A phenylalanine at the start of a helix marks the site studied here on the synovial sarcoma associated SS18 protein of Echinococcus. The binder is an 80-residue helical miniprotein. All structures and binding effects described are inferred by computation, not observed in experiments.

Target sequence: MSWIIGTGEPPNKFTIGRIMDENDLLLDVINNKLAAGNFVDAASYQMVLQRNLVYLLGLSAQSKSPR

Starting binder: SSFIDKVEEWIKELEQIDSEEKAKSLASDALDQIKDYVEENIGNEQMIEMVDVIKSKVDSMSIEELIGQLKFIAQVLEMQ

The two are predicted to dock like this:
Amino acid sequence: MSWIIGTGEPPNKFTIGRIMDENDLLLDVINNKLAAGNFVDAASYQMVLQRNLVYLLGLSAQSKSPR
Amino acid sequence: SSFIDKVEEWIKELEQIDSEEKAKSLASDALDQIKDYVEENIGNEQMIEMVDVIKSKVDSMSIEELIGQLKFIAQVLEMQ
């Protein structure tokens, strides 16, 4: 689901925007799965969302490094 | 509920751990207890399988991912 993280490309503003758009869609899917009682699928999408959030946090830590 | 409070305490413990091996051990033990709780008090087969799937992936998760999964489980339990 997250095509952007697996490419090895350097991040840019465009890439971060696409990941954030993907996260919005993931949240919608997760909420629909939870409402339907499909907890296994909801957890699978939650794992992708969590990976995206960890990636974005890693970028924030890089941008704060003095270089 | 008192069990959700227990899950929240595990999250707090994970937030203070800096060893991935200790975090994975704690998360695995917590997920065993969560599974037992769901089996005995809720009985939902999809929720039981969800806990098993998360546990099967613990060894590949960072500490931040483990925290996120327990927070997600607490959210699911609150919906019940």

The starting binder presents its third and fourth helices to the target. Its N44, Q46, M47, M50 and V76 surround the target's F39, while its F72 lies against the target's L34, A42, A43 and Q46. Further along, binder E65 forms a salt bridge with target R51. Each variant is compared with its parent, the best design up to that point.

With G68Q and Q69Y, predicted binding weakens sharply. Both positions in the fourth helix previously only grazed the target. Q68 now meets target Q50, and Y69 lies against target Q46 and M47, hydrogen bonding to the latter's backbone. However, binder I54 and M61 lose target M47, and the backbone of binder E64 loses its hydrogen bond to Q50. The added bulk may push the surfaces apart.

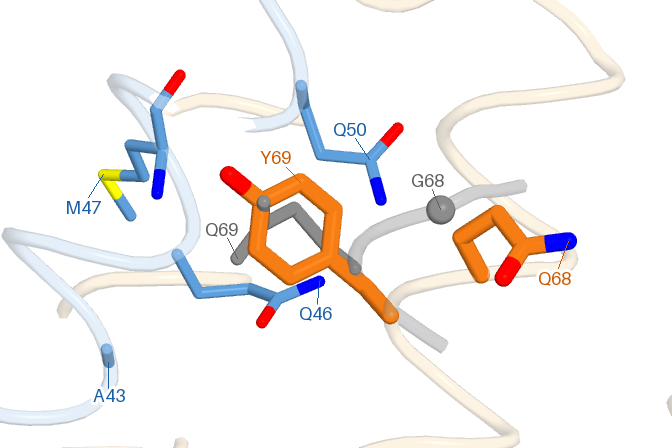
G68Q and Q69Y near target Q46, M47 and Q50, with old side chains in gray, new ones in orange and target residues in blue. Dashes in these pictures mark polar contacts in a single prediction; the text follows the consensus of the predictions, so the two can differ.

When M47D and E65H are modeled, the complex is strongly destabilized, and the binder has no reliable placement. The changes remove a methionine from beside target F39 and the acidic partner of target R51. Either loss could matter, and aspartate is a poor neighbor for an aromatic ring.

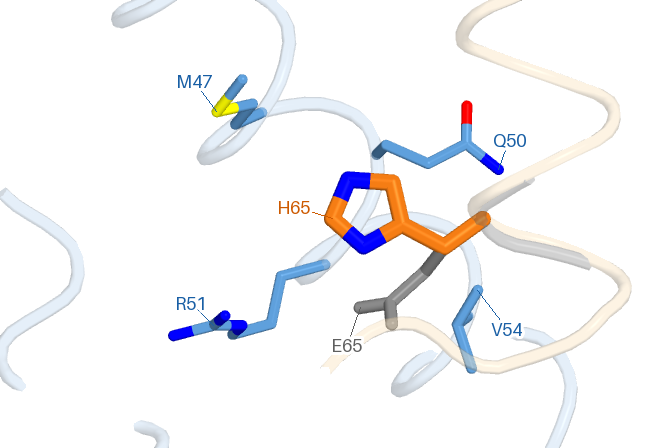
E65H overlaid on the parent's pose, near target Q50, R51 and V54.

The next variant, F72N with V76Y, appears to impair binding severely. Its position on the target is uncertain. Asparagine probably cannot cover the largely nonpolar patch beneath binder F72, and tyrosine may be too large where valine met target F39.

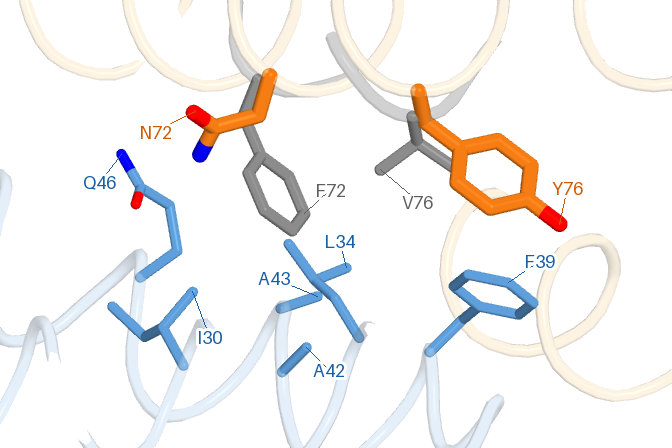
F72N and V76Y overlaid on the parent's pose, near target L34, F39, A42, A43 and Q46.

If V53L and E64L are made, binding is likely to be better. In the third helix, L53 rests against target M47, which valine hardly reached. L64 keeps the backbone hydrogen bond to target Q50 and adds contact with target V54. Binder E49 loses target V40, but extending the hydrophobic interface plausibly outweighs this. Both changes pass into the new parent.

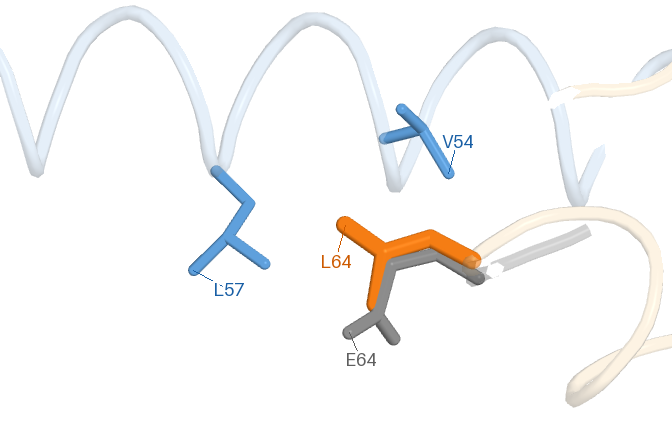
E64L beside target V54 and L57.

Q69S with M79L produces predicted binding roughly equivalent to the parent's. S69 hydrogen bonds to target Q50, and L79 takes over methionine's contact with target L34. The backbone hydrogen bond to Q50 shifts from binder L64 to E65, and binder I54 loses target M47. Gains and losses seem to balance, and the parent stays.

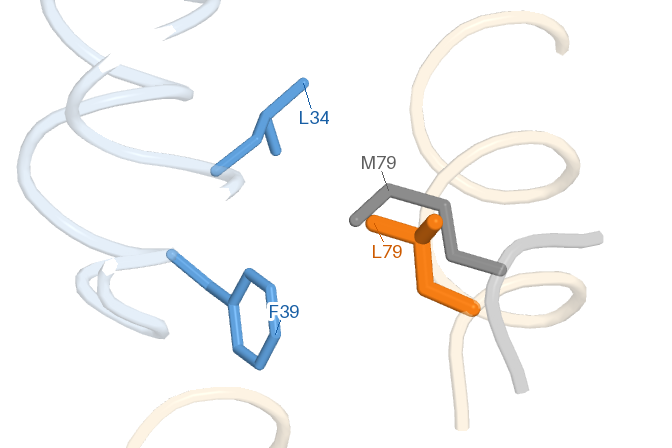
M79L beside target L34 and F39.

With I54L and V76D, predicted binding falls steeply, and no dependable arrangement emerges. Binder I54 had touched target A43 and M47, and V76 had touched F39. Placing a charge against that ring is the more obvious suspect, although leucine's different shape may contribute.

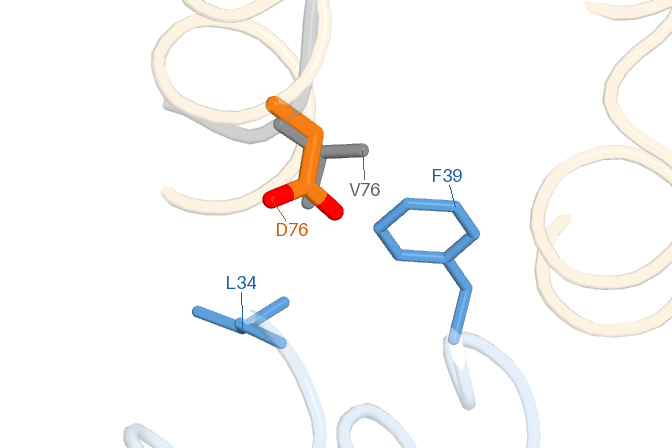
V76D overlaid on the parent's pose, near target L34 and F39.

When M50G and Q69D are modeled, the complex is greatly destabilized and its geometry is unresolved. Glycine removes the side chain that covered target F39 and A43 and tends to loosen a helix. Aspartate brings a charge near target M47 and Q50, which offer no opposite charge.

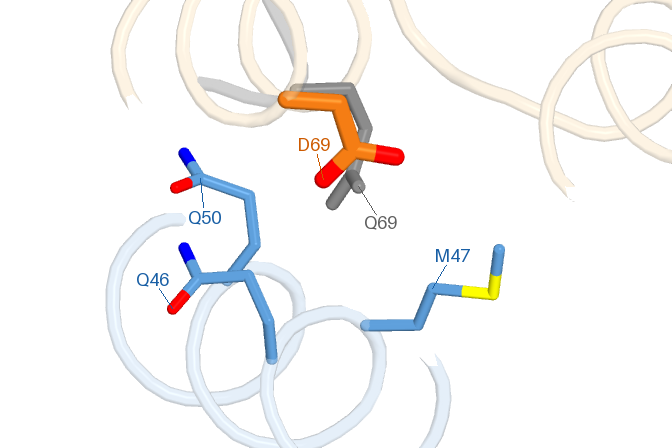
Q69D overlaid on the parent's pose, near target Q46, M47 and Q50.

Introducing E65R and G68K appears to impair binding greatly. R65 only brushes target M47 and Q50, and the salt bridge to target R51 is gone. K68 reaches Q50, but binder L64 loses its backbone hydrogen bond there. Charge repulsion from R51 and crowding at binder position 68 are both plausible causes.

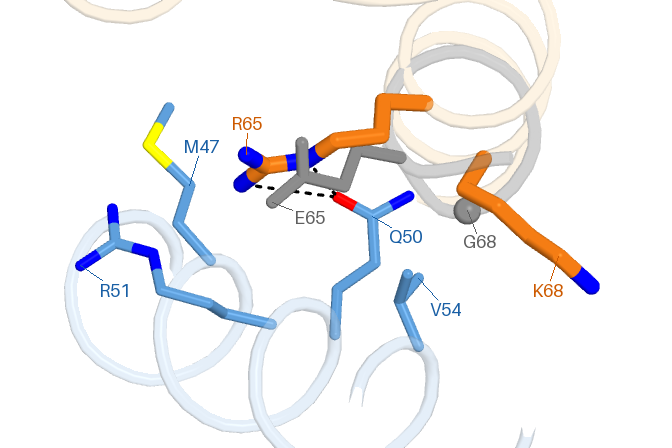
E65R and G68K near target M47, Q50, R51 and V54.

If E65W and Q69L are made, binding is likely to be much poorer. The binder adopts a different pose, with W65 against target L27, I30, N31 and L34, and L69 skimming target L49. This new hydrophobic contact apparently fails to compensate for leaving the original arrangement and its salt bridge.

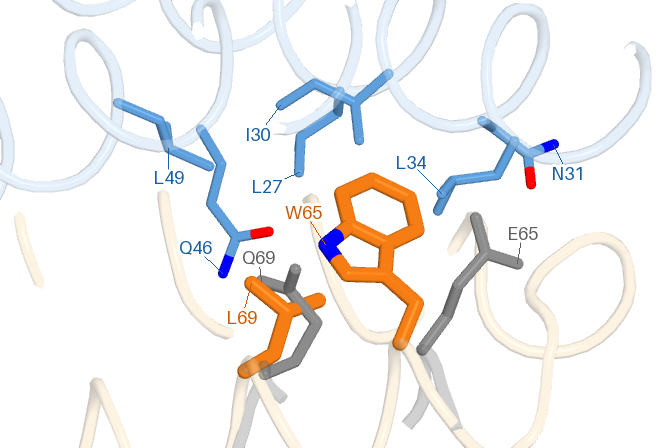
E65W and Q69L, with the parent overlaid on the new pose, near target L27, I30, N31, L34 and L49.

Q69N with I73V produces tighter predicted binding. The shorter asparagine sits against target M47 and Q50, which glutamine only grazed, suggesting that a compact polar group fits this spot. Neither residue at binder position 73 holds a steady contact, so any effect there is probably indirect. Binder Q46 gains target N38, while binder I54 loses target M47. This variant becomes the parent.

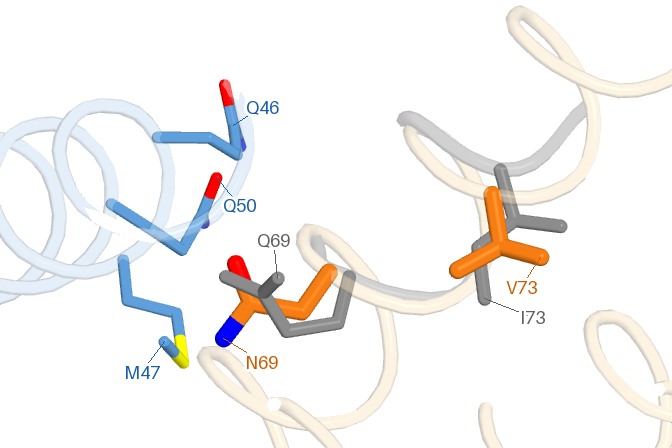
Q69N and I73V, with target Q46, M47 and Q50.

With F72Y and V76I, predicted binding holds about steady. Y72 retains target Q46 but loses L34, A42 and A43, while I76 reaches both target L34 and F39. Binder M79 loses L34, and L64 loses its backbone hydrogen bond. The larger isoleucine may make up for the ring's reduced coverage. Neither change is kept.

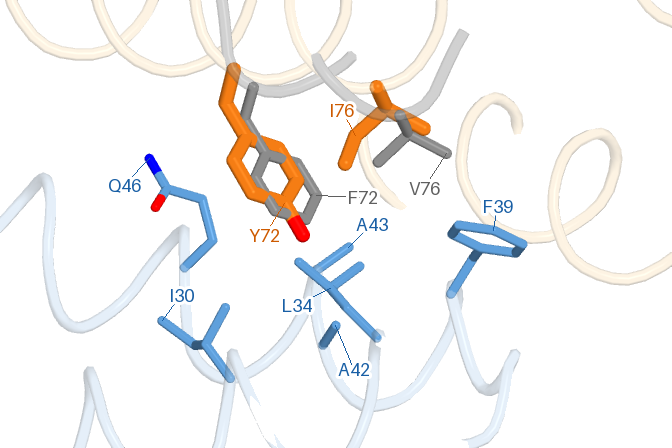
F72Y and V76I near target L34, F39, A42, A43 and Q46.

When K22R and M50A are modeled, the complex is essentially unaffected. Binder position 22, in the second helix, has no steady target contact with either side chain. A50 still touches target F39 and exchanges A43 for V40, while binder I54 regains target M47. A small, nonpolar, helix-favoring residue thus seems sufficient at position 50. The parent is retained.

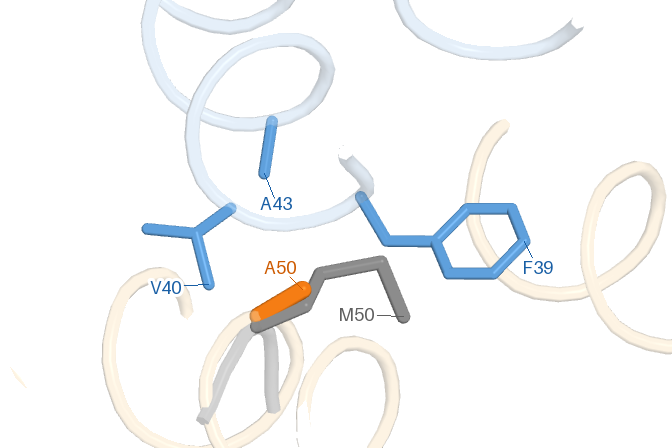
M50A beside target F39, V40 and A43.

The combination of L64A and F72Y appears to impair binding. A64 still meets target V54 but lacks the backbone hydrogen bond to target Q50. This time Y72 keeps phenylalanine's contacts and hydrogen bonds to the backbone of target F39 and A43. Nearby, binder N44, Q46 and M50 lose target F39, N38 and A43, respectively. Because the earlier tyrosine variant was neutral, the smaller residue at 64 is a suspect, though its effect is not isolated.

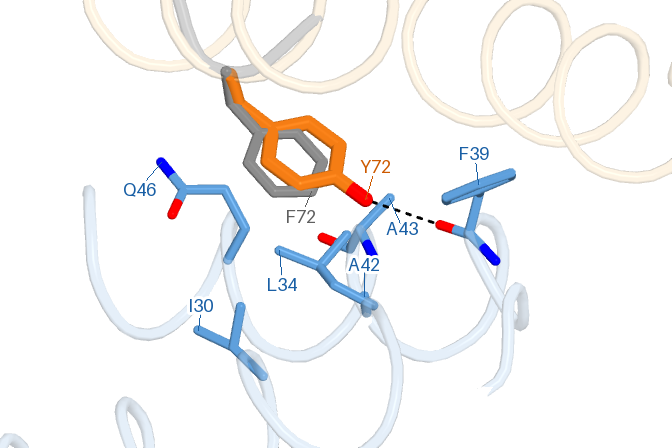
F72Y near target L34, F39, A42, A43 and Q46.

If I54F and E65Y are made, binding is likely to be poorer. F54 spans target A43 and M47, and Y65 lies along target Q50, R51 and V54 but cannot form the salt bridge. Binder K57 and N69 both lose target M47, and N69 also loses Q50. The rings may displace useful neighbors while sacrificing the charge pair.

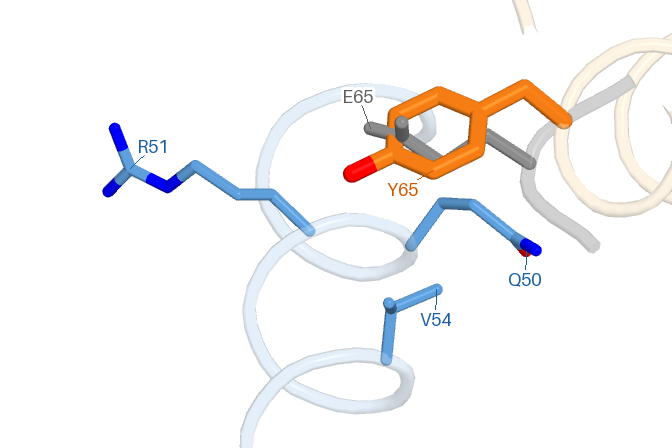
E65Y beside target Q50, R51 and V54.

N69Q with M79H produces looser predicted binding. The restored glutamine touches target M47 but not Q50. At the end of the fourth helix, the more polar histidine makes no steady contact where methionine covered target L34 and F39. Both losses may contribute.

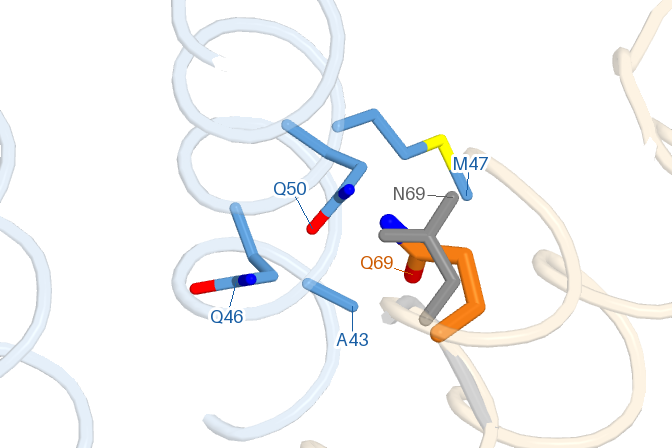
N69Q near target Q46, M47 and Q50.

With E49W and G68L, predicted binding weakens greatly. W49 makes fuller contact with target V40 than glutamate did, and L68 meets target Q50, to which binder N69 now hydrogen bonds. Yet binder Q46 loses target V40, M61 loses target M47, and L64 loses its backbone hydrogen bond. As in the other variants that enlarge position 68, crowding near Q50 is a plausible explanation.

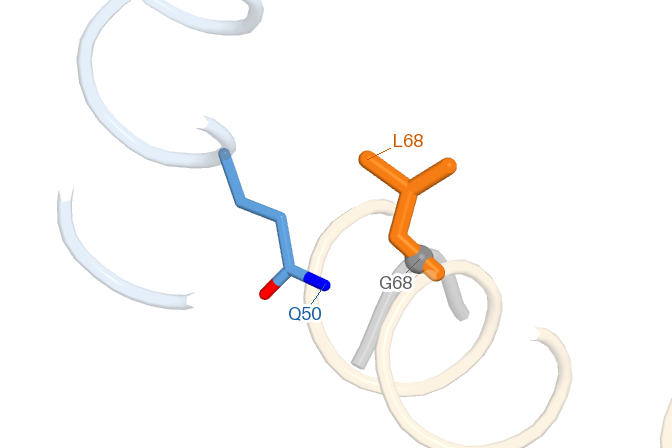
G68L beside target Q50.

When M50N and M61F are modeled, the complex is severely destabilized, with no trustworthy docking position. Asparagine puts a polar group where methionine met target F39 and A43, and it suits a helix less well than the tolerated alanine. In the loop before the fourth helix, a rigid ring replaces the flexible contact with target M47. Either change could be responsible.

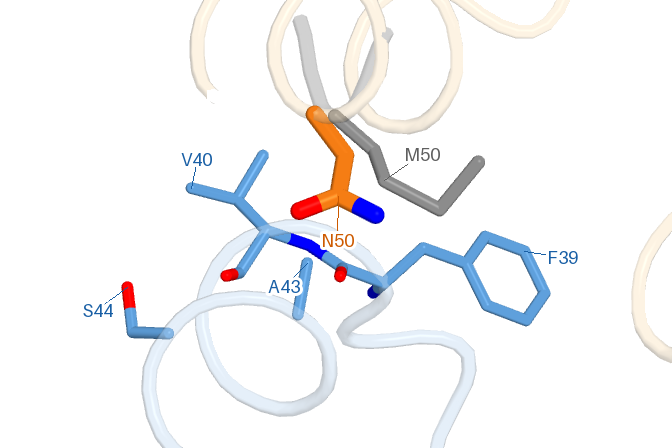
M50N overlaid on the parent's pose, near target F39, V40, A43 and S44.

The best design overall carries V53L, E64L, Q69N and I73V. Its predicted binding is far better than that of the starting binder, and its interface is modeled with confidence.

Final binder: SSFIDKVEEWIKELEQIDSEEKAKSLASDALDQIKDYVEENIGNEQMIEMVDLIKSKVDSMSILELIGNLKFVAQVLEMQ

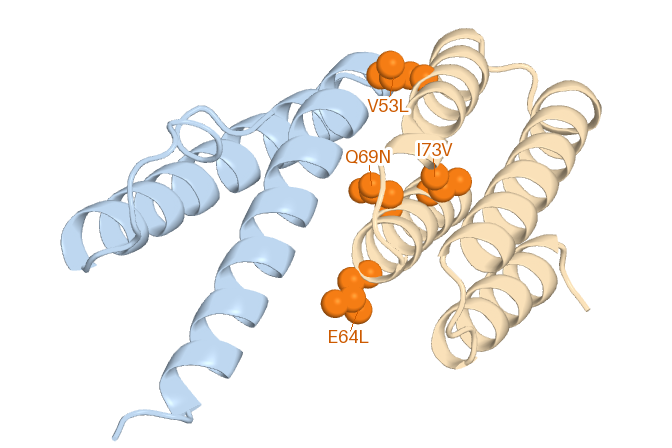
The final complex, with the target in pale blue, the binder in pale orange and the changed side chains as orange spheres.

Because changes were made in pairs, the preferences at single positions remain inferences. The predictions favor a largely nonpolar enclosure around target F39 and L34, built from binder M47, methionine or alanine at 50, an aromatic ring at 72, valine or isoleucine at 76, and methionine or leucine at 79. At its edge, binder N44 touches F39, and binder Q46 hydrogen bonds to the backbone of target F39 and V40. Further along, they favor binder L53, K57 and M61 around target M47, binder I54 against target A43, and binder L64 against target V54. Near target Q50 and R51, the preferred residues are glycine at 68, a compact neutral polar residue such as asparagine at 69, and glutamate at 65 for the salt bridge. The models argue against charged or small polar replacements around F39, bulk at 68 or 69, and loss of the acid at 65, even when the new side chain makes contacts of its own.